User: What surface does this 85-residue minibinder cover on the bacterial enzyme 2-amino-4-hydroxy-6-hydroxymethyldihydropteridine pyrophosphokinase?

Target: MSKMIEISISLGSNINPKNNLIKANELIREKFNFIDSSNIYSSKSAGFQGNDFLNQVTICSTNLKFDKVITTLKEIESFMGRKKEKKKFSDRLIDLDLLTYGNEIIENNGKEVPHKDIEKYSFVLVPLAEVLPNNIHPKLGLSFVNLLEIKNFESEVTKLS

Starting binder: QKYNQERVLYDTEKFLEDIVELEDDPEEAREYAEELLEWLKERLKEGVDPEEILEVIEEMLEEHPNDLIEELKEILEEYIEQMNQ

The two are predicted to dock like this:
């Protein structure tokens, strides 16, 4: 009923990205019980010369249901991107994605956990495996550190200290 | 340039989500989609795998059917065929 569920959240930004990751984490802490965050990882933007993307994974606990966690993250994105009168192509002020909701497998109206990006992108899996190395991907049956070893991503992003 | 390709696929997902979110403003959605299409053509010229881009678009359409994204996919498919001739 009021059970606490561990969630993992992927954060990404290419506009003032350190500052916007800090702001996003502050808002996340207001809505969820903070547990841990990964180091920040850098990767080069495709097609937008000179812009680095920064990525991070944050771990929280919550008593909120899956759908409420999704809408809460969307509200944080919307709050931070208040210049929505016209979306500018290429602007990624903040992207927040729910990666896991406990050990549940949920697929509901285009939203799912475990998130498919975990197995697709190094800038998602590397920080996730940093903070939850021994947690098991509920669909694949592999720990995140073992999935990372199989994917061999580790050299594709740069850790920032 | 392996992680540049990952970034292209991830960014494509996010740009497609933006199009879905613009459904209340069809003129802005179309302008955005046209910019995305030209951006994707440049990524294809740089060597990003066309099948991986199309897979991202197809996954988005499965989750969020959208006529404008379908039109974008069809135009991109034709462009890819022309590149292969």

Model: Its first helix lies across the target's aromatic F53, Y121 and F123 and the charged R92, D95 and D97. Its second helix covers a lysine-rich target loop bearing F89, and its third reaches target K120. All structures and binding effects described here come from computation rather than measurement.

User: What does R7V+F15G do?

Model: Binder R7 hydrogen-bonds to target S43 and N55 and rests against S45, A46, F53 and F123. Binder F15, also in the first helix, contacts target F48, F89 and S90. The mutant is predicted to bind better and becomes the best design so far. Valine retains target S45, A46 and F123, glycine only grazes F89 and R92, and binder Y10 gains contact with target F53. Less bulk may let the helix settle, though neither substitution can be credited alone.

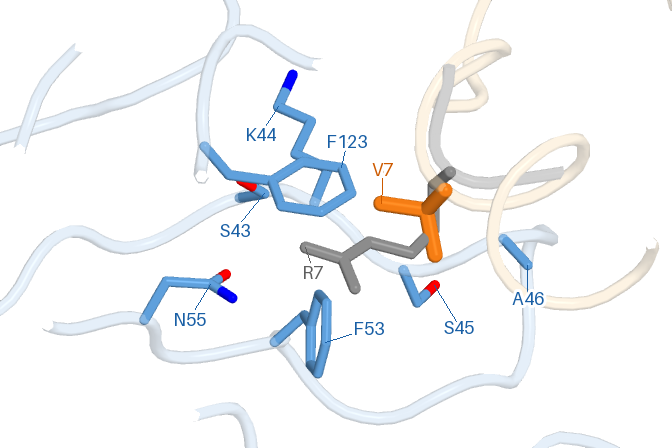
R7V is shown near target S43, A46, F53, N55 and F123, with the old side chain gray, the new one orange and target residues blue. Dashes in these pictures mark polar contacts in a single prediction; the discussion ignores those that don't recur across predictions.

User: And adding V7F+Y10M?

Model: Binder V7 touches target S45, A46 and F123, while Y10 sits among target F53, Y121 and F123 and hydrogen-bonds to D95. Computed binding goes down sharply, so the pair is dropped. No reliable bound arrangement emerges. Crowding at position 7 or loss of the ring at 10 could be responsible.

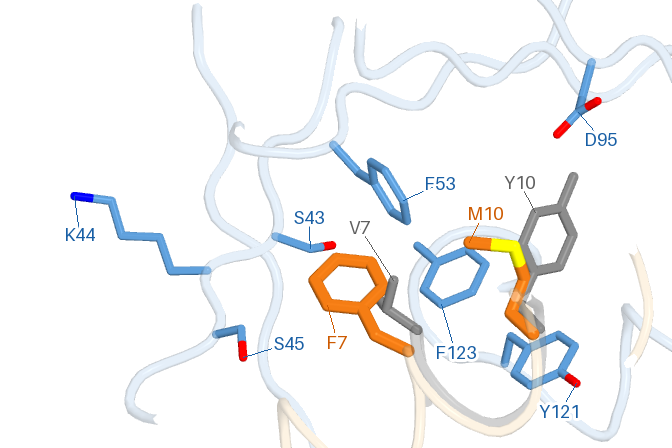
V7F+Y10M is shown with target S45, F53, D95, Y121 and F123.

User: How about D11Q?

Model: Binder D11, in the first helix, touches target S90 and forms a salt bridge with R92. This mutant is expected to be a stronger binder, and D11Q is carried forward. Glutamine only brushes target N14, F53 and F89, but binder D18 and E31 gain salt bridges to target K87 and K86, respectively. Removing a negative charge near target D95 may help.

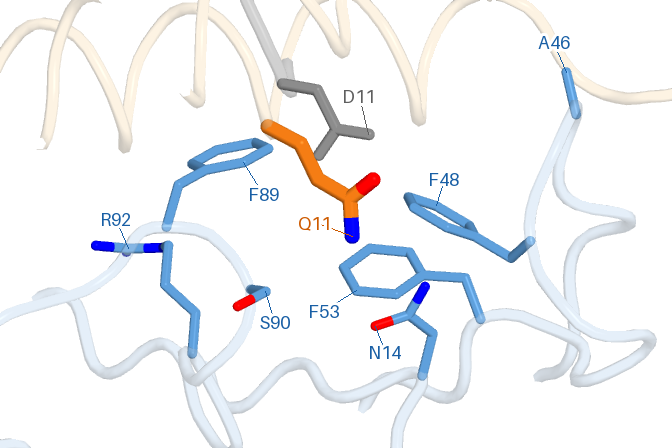
D11Q is shown with target N14, F53, F89, S90 and R92.

User: What happens with Q11E+E59R?

Model: Binder Q11 has just those light contacts, and E59, in the third helix, pairs with target K116 and K120. The calculation disfavors the mutant, and it is set aside. E11 bonds to target N14 and R92 but lies near the negative D95, while R59 faces the positive K120. Either repulsion could explain the result.

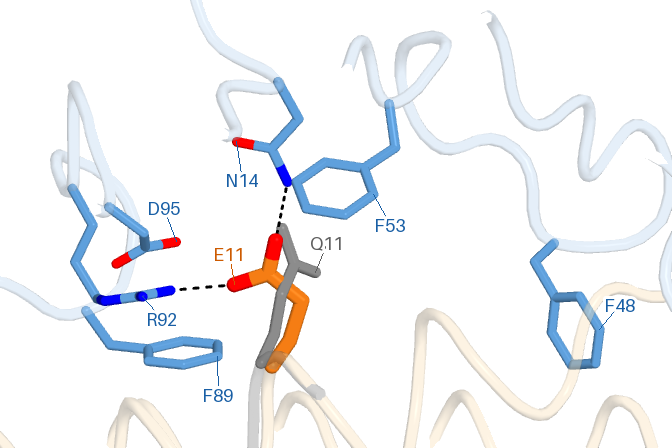
Q11E is shown with target N14, R92 and D95.

User: What about D18L+W39I?

Model: Binder D18, in the first helix, forms salt bridges with target K87 and R92, and W39, in the second, leans on target F89. The mutant is predicted to bind far worse and is discarded. Its placement is too uncertain to read contacts from, but leucine cannot form salt bridges, a plausible cost.

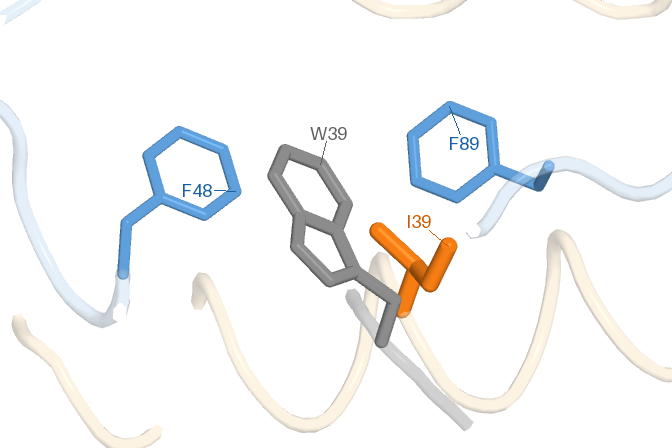
W39I is shown with target F48 and F89, with the mutant overlaid on the earlier design's pose.

User: Does R43Y change anything?

Model: Binder R43, in the second helix, lies against target A46 and G47. Computed binding stays about level, so arginine remains. Tyrosine keeps those contacts and hydrogen-bonds to the backbone there, with no evident benefit.

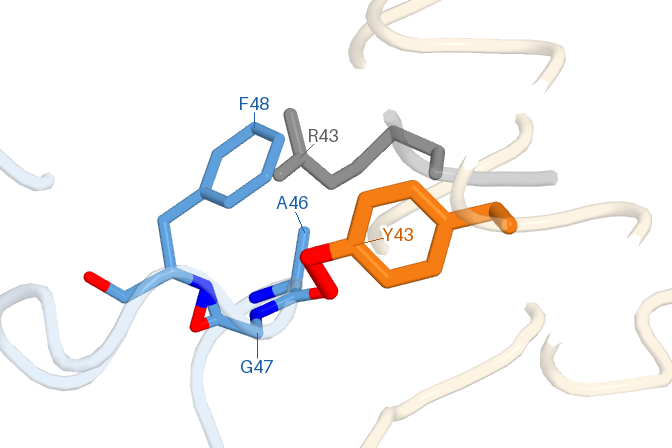
R43Y is shown with target A46, G47 and F48.

User: And E28A?

Model: Binder E28, in the second helix, touches target K86 and hydrogen-bonds to the backbone of K87. Predicted binding is essentially unchanged, and the substitution is not kept. Alanine makes no lasting contact, suggesting that the glutamate's interactions are dispensable.

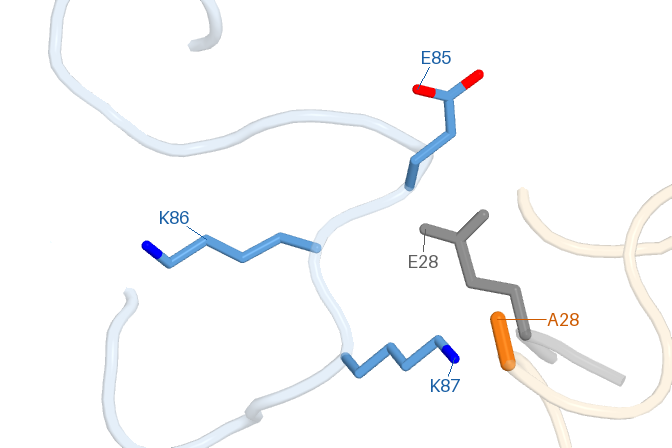
E28A is shown with target E85, K86 and K87.

User: How does W39I+E59W fare?

Model: Binder W39 contacts target F89, and E59 pairs with target K116 and K120. The calculation has no clear preference, so the best design so far stands. Isoleucine still reaches F89, and the new tryptophan lies against K120, perhaps offsetting the lost salt bridges. Since W39I is tolerated here, D18L is the likelier cause of the drop with D18L+W39I.

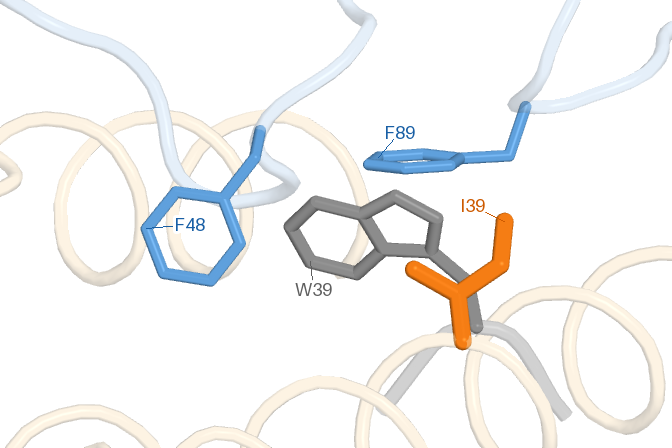
W39I is shown with target F48 and F89.

User: What does V7I+W39Y give?

Model: In the best design so far, V7 nestles against target F53 and F123, and W39 against F89. The mutant is expected to be a weaker binder and is not adopted. Isoleucine touches target S43 and F53 but loses F123, while tyrosine keeps F89. Position 7 may have little spare room, though the two effects cannot be separated.

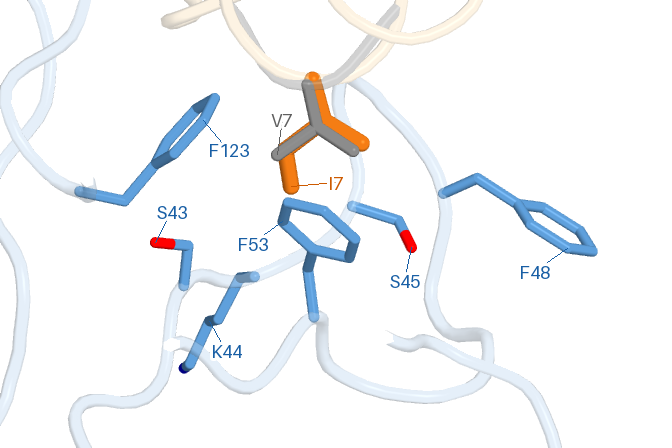
V7I is shown with target S43, F53 and F123.

User: And Y3F+Q11Y?

Model: Binder Y3, in the opening loop, skims target S45 and A46, and Q11 lightly touches target N14, F53 and F89. Computed binding goes down steeply, so both original residues stay. F3 has no steady partner, while Y11 hydrogen-bonds to target N14 and presses on F89, S90 and R92. The binder shifts and loses salt bridges to target K86 and K87, possibly because the large ring pushes against that loop.

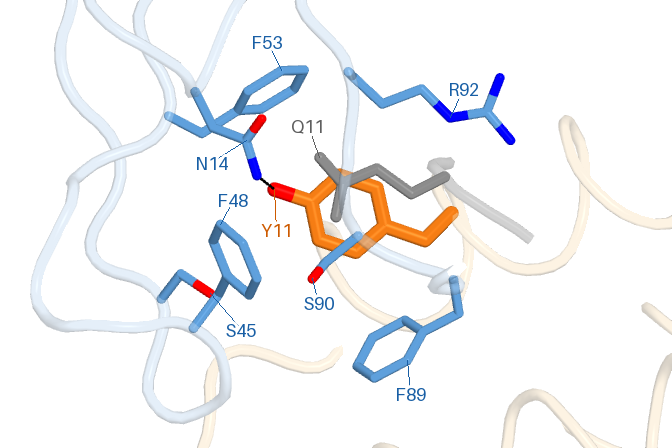
Q11Y is shown with target N14, F89, S90 and R92.

User: What about Y10F+R43V?

Model: Binder Y10 contacts target F53, D95, Y121 and F123, and at this stage hydrogen-bonds to D97. Binder R43 touches target A46 and G47. The mutant is predicted to bind about equally well and is not carried forward. Phenylalanine preserves the packing without the hydrogen bond, and valine retains A46. At position 10, the ring seems to matter more than the hydroxyl.

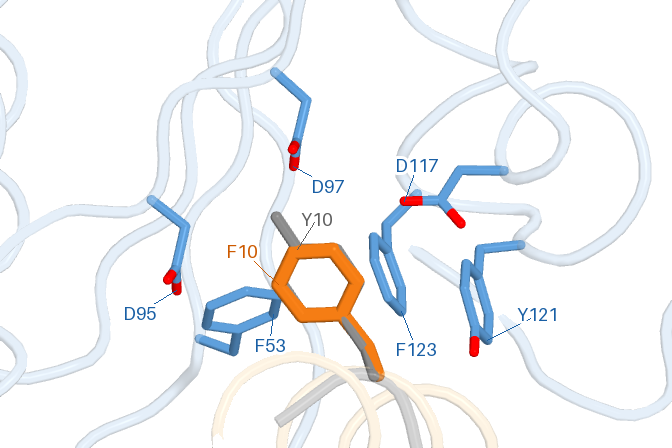
Y10F is shown with target F53, D95, D97, Y121 and F123.

User: What does the same swap do as Y32F?

Model: Binder Y32, in the second helix, lies along target K87, K88 and F89. This substitution is strongly disfavored by the calculation, and tyrosine stays. Phenylalanine holds no steady contact, the binder moves, and its D18 loses target K87. The hydroxyl may help position the binder on this loop, although the old contacts do not show how.

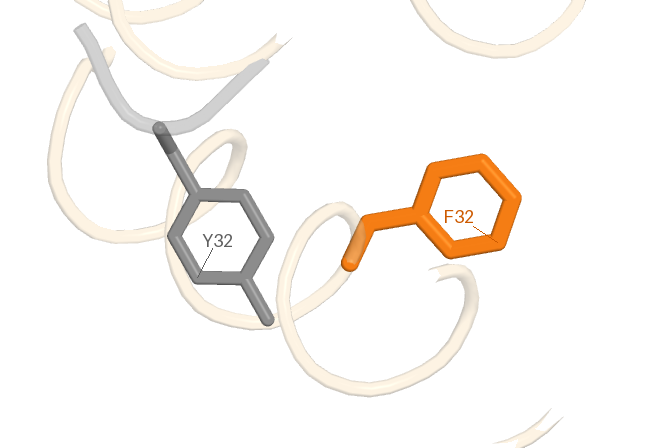
Y32F is shown with the old binder overlaid on the new pose and no target residue near enough to draw.

User: How about L9R?

Model: Binder L9, in the first helix, just reaches target Y121. Computed binding hardly moves, so leucine is retained. Arginine touches Y121 just as lightly, which suggests that this side chain contributes little.

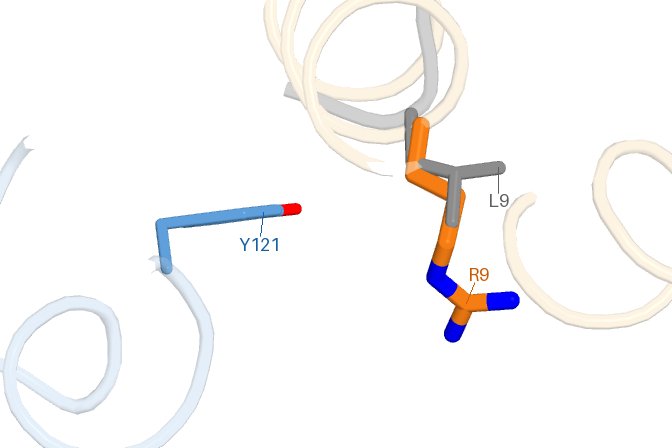
L9R is shown with target Y121.

User: And E59Y?

Model: Binder E59 forms salt bridges with target K116 and K120. The mutant is predicted to bind worse, so glutamate stays. Tyrosine touches and hydrogen-bonds to K116 but leaves K120. A favorable contact with K120 may be what counts, since glutamate and tryptophan offer one while tyrosine and arginine do not.

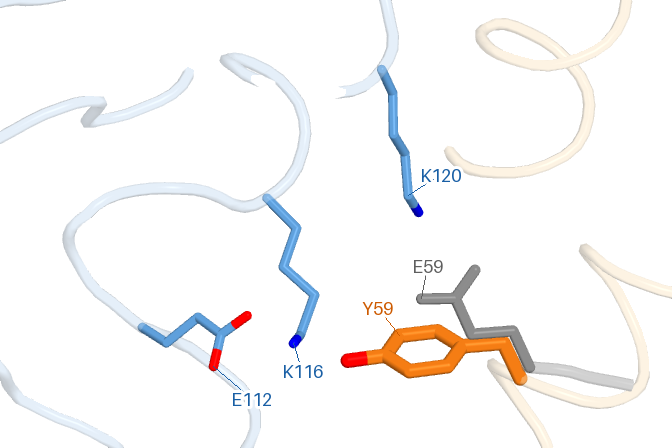
E59Y is shown with target E112, K116 and K120.

User: What happens with E35D+L36G?

Model: Both sit in the binder's second helix. E35 lies against target K88, F89 and S90, hydrogen-bonding to F89 and S90, while L36 touches F89. The calculation favors this mutant, making it the best design so far. Aspartate keeps the bond to the F89 backbone, glycine scarcely reaches F89, and binder W39 gains target S90. Smaller residues may accommodate the loop better, but the contacts do not clearly explain the gain, and neither substitution is tested alone.

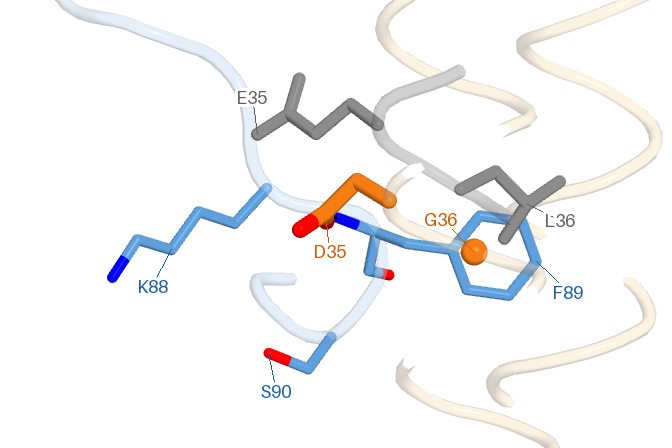
E35D+L36G is shown with target K88, F89 and S90.

User: Which design is best overall?

Model: It carries R7V+D11Q+F15G+E35D+L36G and is predicted to bind far better than the start, with a confidently modelled interface.

Final binder: QKYNQEVVLYQTEKGLEDIVELEDDPEEAREYAEDGLEWLKERLKEGVDPEEILEVIEEMLEEHPNDLIEELKEILEEYIEQMNQ

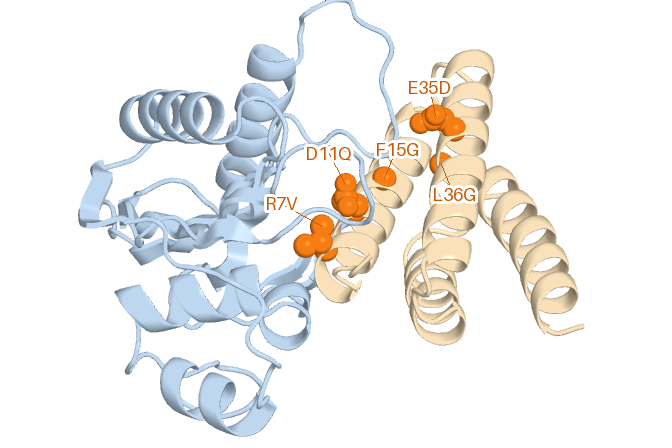
The final complex is shown with the target pale blue, the binder pale orange and side chains that differ from the start as orange spheres.

User: So what does this target want from a binder?

Model: In the binder's first helix, the predictions favor a compact valine at 7 and an aromatic ring at 10 against the target's F53, Y121 and F123 patch, with neutral glutamine at 11. An acid at 18 appears important for pairing with target K87 and R92. Binder E6, E13 and K14 also make polar contacts, but their roles are untested.

Along the target's F89 loop, the predictions favor tyrosine at binder position 32, hydroxyl included. They also favor glycine at 15 and 36 and aspartate at 35, although that evidence, like the evidence at 7, 10 and 18, comes from paired substitutions. At 59, glutamate suits the target's lysines, while binder positions 9, 28 and 43 tolerate the replacements tried.

The calculations argue against extra bulk at 7, an acid or large ring at 11, leucine at 18, phenylalanine at 32, and arginine or tyrosine at 59. Added contacts alone are a poor guide here: the favored design trims several side chains while keeping the aromatic packing and salt bridges that appear to hold it in place.